Q: The target is a PD(D/E)XK endonuclease domain-containing protein from Halobacteria, possibly a single domain of it: MRDLSRHQKERLQSGETATLAEELVAEVYDLDHRPDDAFWYDCVHPNSGAKTEVKSTSVRIGEKYPAHGRFRLRHDQTRSLLAADARGVAWFAFVLYDFDRGEIRIRRAKPSTVSKWVREAGGWNEAGHEEFEEQRKMYLMT

The starting design is a 64-residue minibinder: MPMTEEEFLRAARLLIELLKSGELSRSDLQPDPNADEDFDGYYIFLADSGGKVYVNRSNPRFRR

In silico complex, binder last:
């Protein structure tokens, strides 16, 4: 196998960088990494039960197919986090890998703040695939 | 000078190991100067030589 296709490389890197982001958020915020618990969170605070959903993306401009730091948000996850934050505590955590600058940016935001950002960006959009939940792709932290 | 993705991911794994061991903690990270009540955050610099870890945090009191 001389080289993987661009699509194959992107899928491998996306999975690895997503897991890495979850682990990093867990360590930074003292959380348990629980990727298999539910579809709408990746991490749980061991004492309070607070839930965190981790989103990650990357920036690399100098490539033939550059990465521009766009996060994919899901409406179903956001609804679940909003409900959880109303009864307890829930967060989004955003991780941006800037390969050009050699830096990671982490930002945590309340689900209500994220919901407001989505509304201001034009609301939730169908991704053009009937089986997908409504999504929003957004530039954050760029 | 940009890091390769392999170098970047290796550095990020080392960061996680340092946080797990307690050699690095959240208080050692650089907070986001633009944060407010609704979010907090960190910047982490992973430059391959002489790089420092910089994470942007908005609120000294994190909710759990």
């Amino acid at each position: 196998m001389r080289d993987l296709s661009r699509h194959q490389k992107e899928r491998l890197q996306s999975g690895e960088t997503a897991t890495l982001a979850e682990e990093l958020v867990a360590e930074v915020y003292d959380l348990d990494h629980r990727p298999d618990d539910a579809f709408w969170y990746d991490c749980v605070h061991p004492n309070s039960g607070a839930k965190t959903e981790v989103k990650s993306t990357s920036v690399r401009i100098g490539e033939k197919y550059p990465a521009h730091g766009r996060f994919r948000l899901r409406h179903d996850q956001t609804r679940s986090l909003l409900a959880a934050d109303a009864r307890g505590v829930a967060w989004f955590a955003f991780v941006l890998y800037d390969f050009d600058r050699g830096e990671i940016r982490i930002r945590r935001a309340k689900p209500s703040t994220v919901s407001k950002w989505v509304r201001e960006a034009g609301g939730w959009n169908e991704a053009g695939h009937e089986e997908f939940e409504e999504q929003r792709k957004m530039y954050l932290m760029t | 000078m940009p890091m390769t993705e392999e170098e970047f991911l290796r550095a990020a794994r080392l960061l996680i190991e340092l946080l797990k061991s307690g050699e690095l903690s959240r208080s050692d990270l650089q907070p986001d100067p633009n944060a407010d009540e609704d979010f907090d955050g960190y910047y982490i610099f992973l430059a391959d030589s002489g790089g420092k870890v910089y994470v942007n945090r908005s609120n000294p009191r994190f909710r759990r």

Where do they meet?

A: All structures and binding changes here are computed predictions, not laboratory measurements. The binder's first helix lies against a target helix bearing L20, L24 and E27. Binder Y42, I44 and L46 pair through their backbones with target I106, I104 and G102, and an acidic binder loop approaches target R105, R107 and R108. Each mutant is made from, and compared with, the best design so far, the incumbent.

Q: What happens with F8W, Y43F and A47G in the binder?

A: This mutant ranks far worse. Binder F8 normally nestles among target Y97, F99, I104 and their neighbours, while binder Y43 rests on target R105 and binder A47 grazes target G102. Tryptophan may be too bulky, but the mutant cannot be placed reliably, and no substitution can be blamed individually.

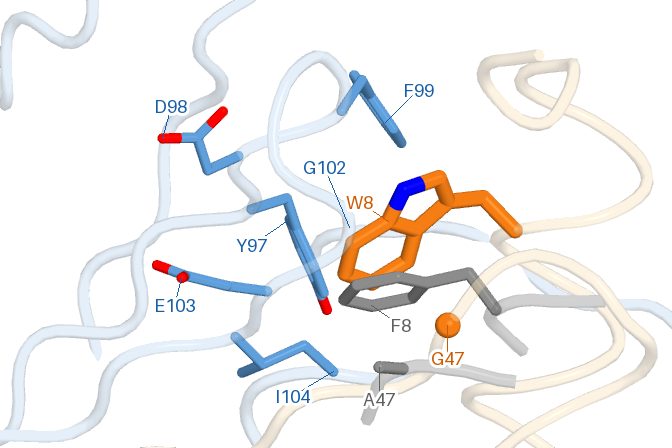
F8W and A47G near target Y97, F99, G102 and I104, with old side chains gray, new ones orange and target residues blue. These views use one predicted model apiece and draw its polar contacts as dashes; the text goes by what most predictions agree on, which may be fewer bonds.

Q: How about A12S, I44L and N56D?

A: Predicted binding is greatly reduced. In the incumbent, I44 touches target L24 and I104, A12 skims target L20 and I104, and N56 has no stable partner. Reshaping this hydrophobic junction or adding a hydroxyl could spoil the fit, though there is no dependable structure to show it.

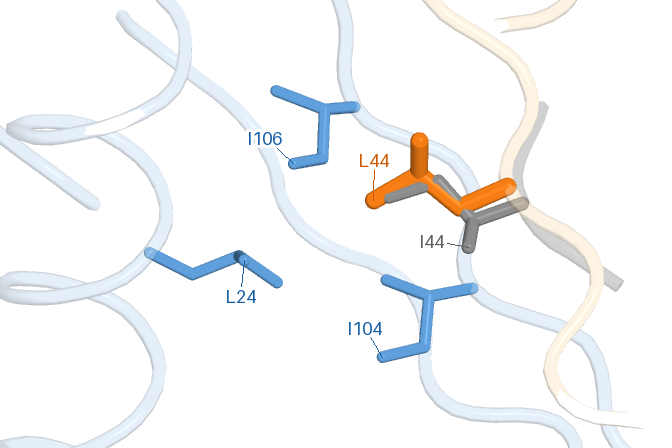
I44L beside target L24, I104 and I106.

Q: What does F39E do?

A: It is predicted to be harmless, without displacing the incumbent. The ring lies against target R107 and A109, whereas glutamate forms a salt bridge with R107 and touches R108 and A109. Charge attraction plausibly makes up for the lost aromatic packing.

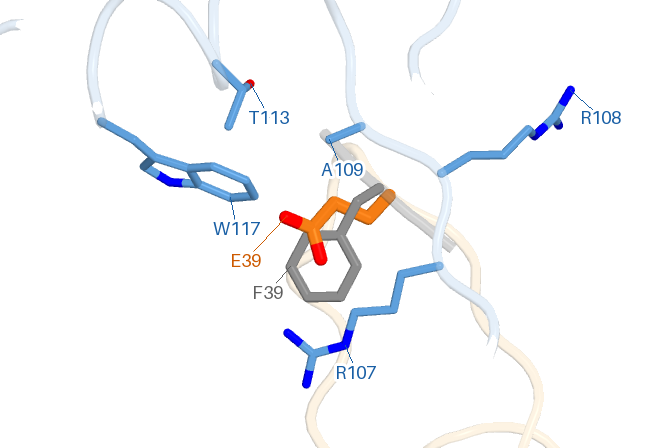
F39E with target R107, R108 and A109.

Q: And F8A?

A: That comes out behind in the prediction, with the binder's placement uncertain. A methyl group probably cannot fill the space the ring occupies between target Y97, F99 and I104.

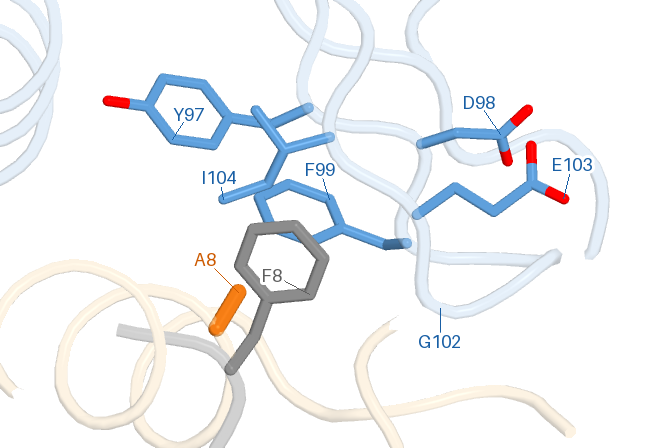
F8A among target Y97, F99 and I104.

Q: How do L19H, Y43W and N56Q fare together?

A: They are predicted to be harmful. They alter the side chains resting on target E27 and R105, namely binder L19 and Y43, plus one without steady contacts. No trustworthy arrangement emerges, so the cause stays unresolved.

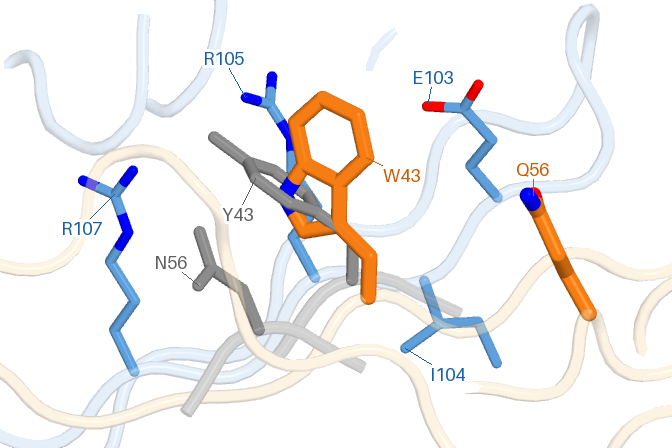
Y43W and N56Q, shown with target E103, R105 and R107.

Q: What about F8N?

A: It ranks worse and yields no reliable complex. Asparagine is smaller than phenylalanine, and its amide needs hydrogen-bond partners, so it likely suits the nonpolar surfaces of target F99 and I104 poorly.

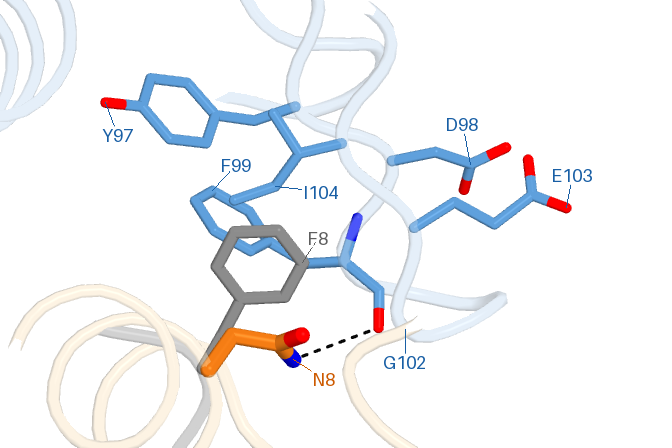
F8N facing target Y97, F99 and I104.

Q: Suppose the substitutions are F8L, N56T and F62M?

A: Predicted binding is essentially unchanged, and the incumbent stays. Leucine keeps the contacts with target Y97, F99, G102 and I104, losing those with D98 and E103. The other new side chains have no lasting target contacts. A sizeable hydrophobe may suffice at binder position 8, although new backbone hydrogen bonds from binder M1 and M3 could be compensating.

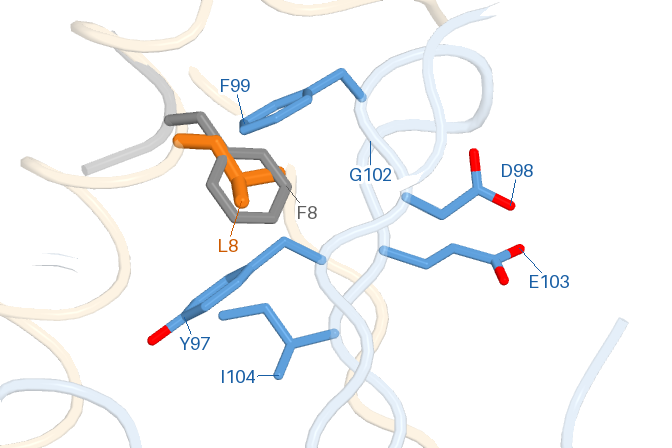
F8L with target Y97, F99, G102 and I104.

Q: What is the effect of L19K?

A: It is predicted to destabilize the complex severely. Binder L19 leans on target E27, so lysine might seem a natural partner, yet the binder no longer settles into a clear position. Leucine's nonpolar packing may matter more than an opposite charge.

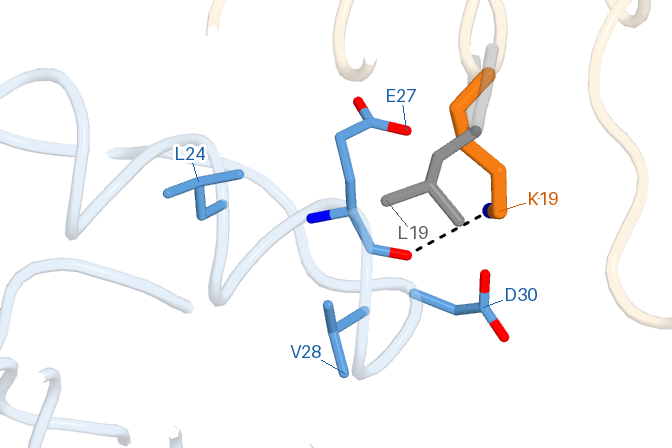
L19K near target L24, E27, V28 and D30.

Q: And F45L?

A: This ranks about level and is not kept. The ring rests against target E103, while leucine only brushes target R101, G102 and E103. That packing appears dispensable.

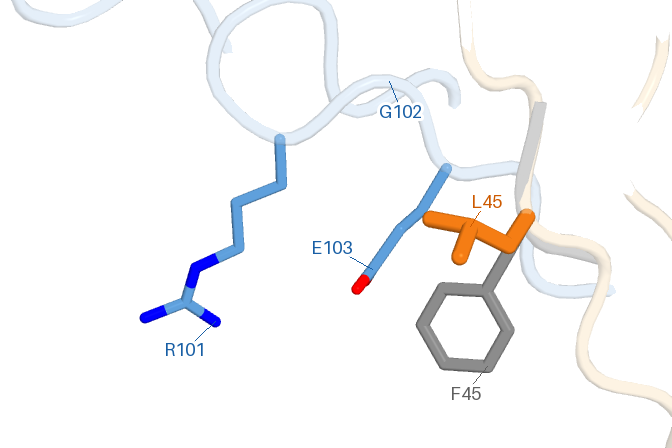
F45L alongside target R101, G102 and E103.

Q: How does L19D do?

A: It comes out far behind in the prediction, without a well-defined complex. Aspartate could repel target E27, but since lysine also fares badly, losing leucine's hydrophobic bulk is the likelier shared explanation.

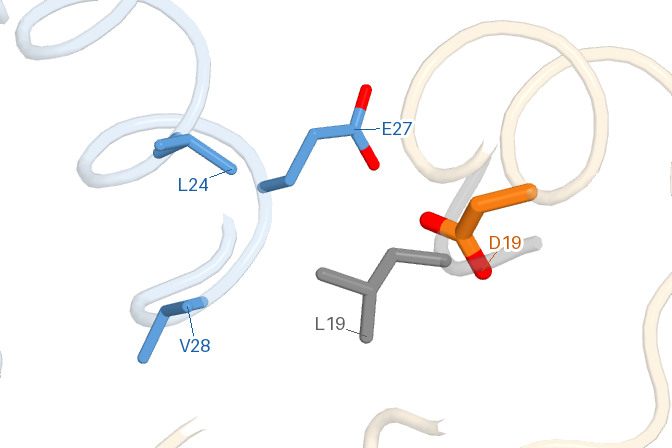
L19D near target L24, E27 and V28.

Q: What follows from L46V?

A: Predicted binding is reduced. Binder L46 makes a backbone hydrogen bond with target G102 and lays its side chain on target I104. The shorter valine may not reach that far, though the mutant's geometry is too uncertain to tell.

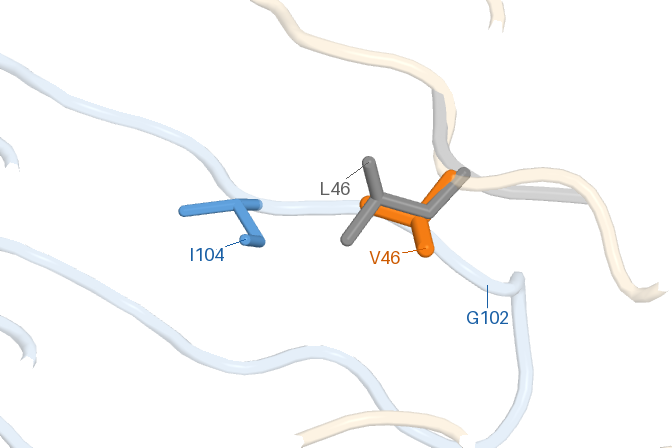
L46V beside target G102 and I104.

Q: What of L15G, F45V and L46Y?

A: The combination ranks worse. Glycine gives up binder L15's contact with target L24, and valine loses the packing against target E103. Tyrosine keeps the backbone bond to target G102 but leaves I104. Since F45L is tolerated, the lost leucine contacts are the stronger suspects, and glycine may also loosen the helix.

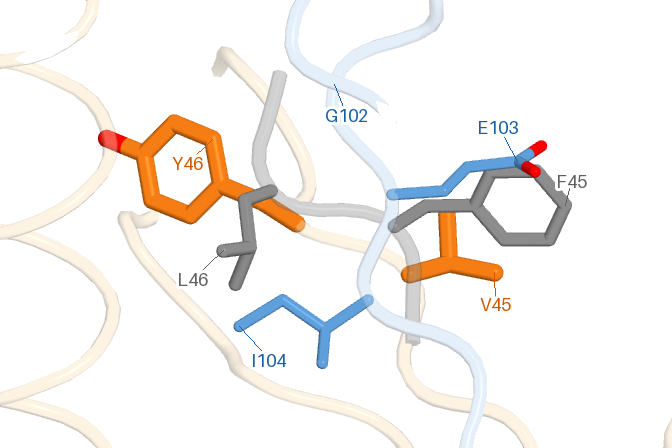
L46Y and F45V with target G102, E103 and I104.

Q: And L15W?

A: It is predicted to be harmful, and where the binder sits becomes unclear. Leucine meets target L24 between the two helices, where a large indole may not fit. Together with the glycine mutant, this suggests a preference for a medium-sized hydrophobe.

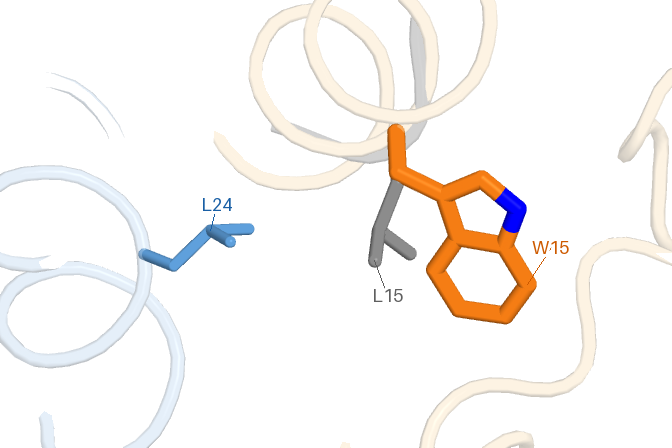
L15W next to target L24.

Q: What does Y43R change?

A: Predicted binding is improved, and this mutant becomes the incumbent. Tyrosine lies against target R105, whereas arginine makes a salt bridge with target E103. Binder D32 also gains one with target R105. These pairs seem to outweigh the new arginine's closeness to the positive target R101 and R105.

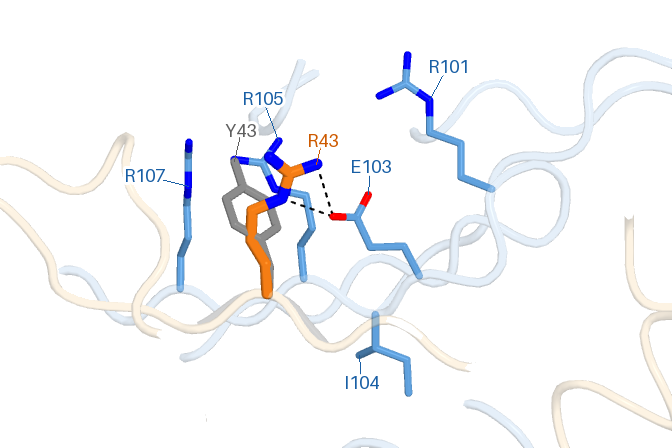
Y43R among target R101, E103 and R105.

Q: With that in place, what about N34D, F39E and D40E?

A: They are predicted to stabilize the complex greatly, and all three join the incumbent. Binder D34 forms a salt bridge with target R105, which asparagine only grazes. Binder E39 pairs with target R107 and takes over the backbone bond to R108 from binder position 40, where glutamate preserves the salt bridge to that arginine.

Matching the target's arginines with acids is a plausible explanation. F39E alone is neutral in the starting design, so the gain probably involves the other substitutions or their combination.

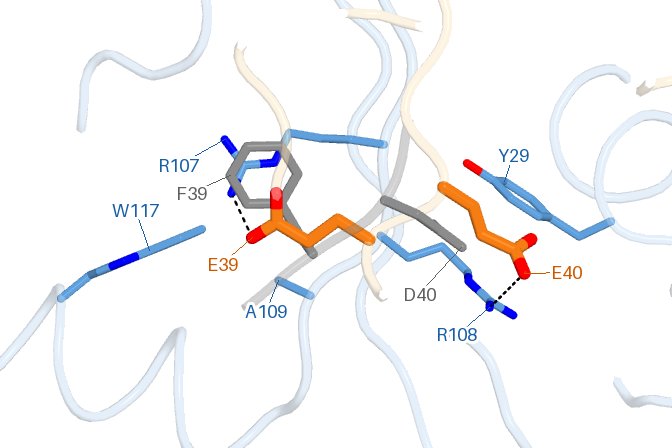
D40E and F39E with target Y29, R107 and R108.

Q: How do L9E, L46V and G51D compare?

A: They come out behind in the prediction. Binder position 9 trades packing on target T17 for a hydrogen bond and touches target L20, but brings a negative charge near target E16. Valine loses the contact with target I104, and binder D51 finds no steady partner. L46V is already unfavorable alone, so any added cost from repulsion is uncertain.

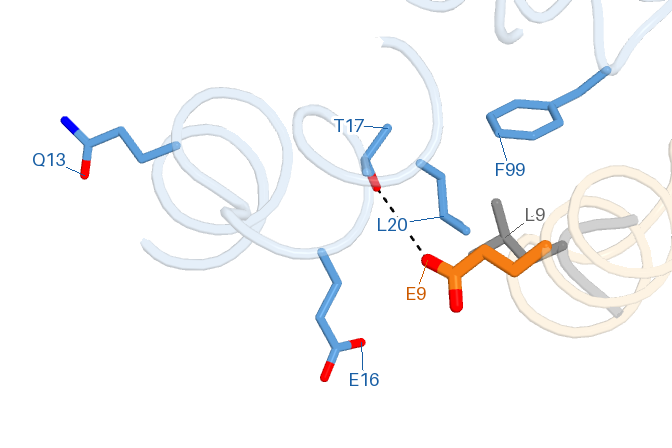
L9E near target E16, T17 and L20.

Q: And E7N?

A: It is predicted to be helpful and is carried into the incumbent. Neither glutamate nor asparagine touches the target consistently, so the contacts do not explain the gain.

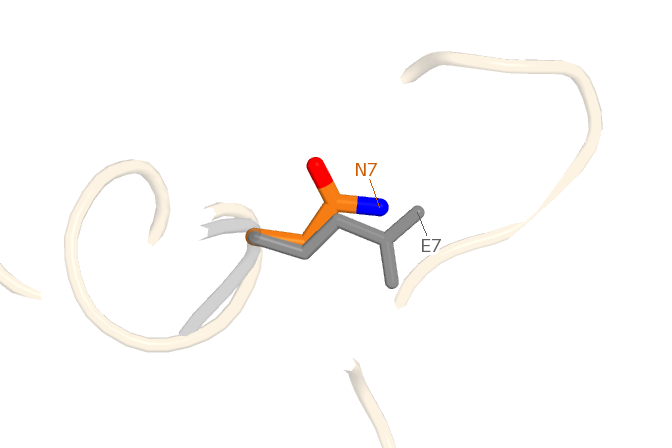
E7N on the binder, with no target residue near enough to draw.

Q: What happens with L19R, Y42V and F45N?

A: This mutant ranks far worse. Arginine stays against target E27 and adds a salt bridge with target D30, but binder L15 and I16 lose their contacts with target L24 and L20, respectively. Valine keeps the backbone bond to target I106 without tyrosine's packing on it, and asparagine only skims target G102 and E103. The new polar contacts apparently cannot repay the lost packing, though the substitutions' shares cannot be separated.

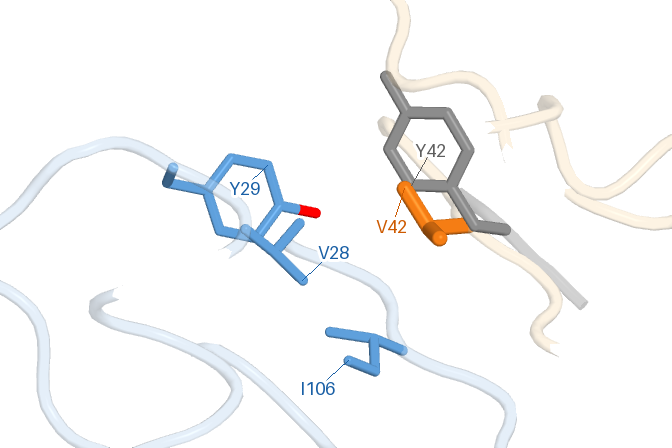
Y42V beside target V28, Y29 and I106.

Q: Which design is best overall?

A: The incumbent carrying E7N, N34D, F39E, D40E and Y43R ranks far better than the start and has a confidently predicted interface: MPMTEENFLRAARLLIELLKSGELSRSDLQPDPDADEDEEGYRIFLADSGGKVYVNRSNPRFRR

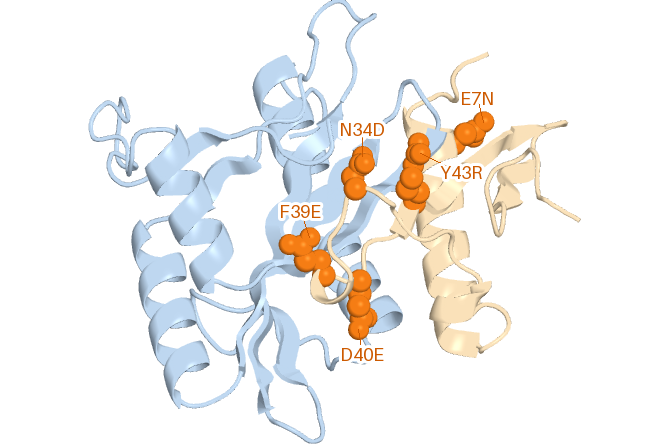
The final complex, with the target pale blue, the binder pale orange and side chains that differ from the start as orange spheres.

Q: What does this target want from a binder?

A: The predictions favor a hydrophobic helix face, a paired strand and complementary charges alongside. On the binder's helix, that means phenylalanine or perhaps leucine at position 8 against target Y97, F99 and I104, with binder L15, I16 and L19 covering target L20, L24 and E27. On the binder's strand, they favor keeping Y42, I44 and L46 with their backbone pairing, and arginine at 43 facing target E103, while binder position 45 tolerates leucine. In the binder's loop, they favor acids at 32, 34, 39 and 40, as a group, opposite target R105, R107 and R108.

They disfavor a small or polar side chain at binder position 8, tryptophan at 15, either charge at 19 and valine at 46. Added charge is expected to pay where it meets an opposite charge and leaves the main hydrophobic contacts in place.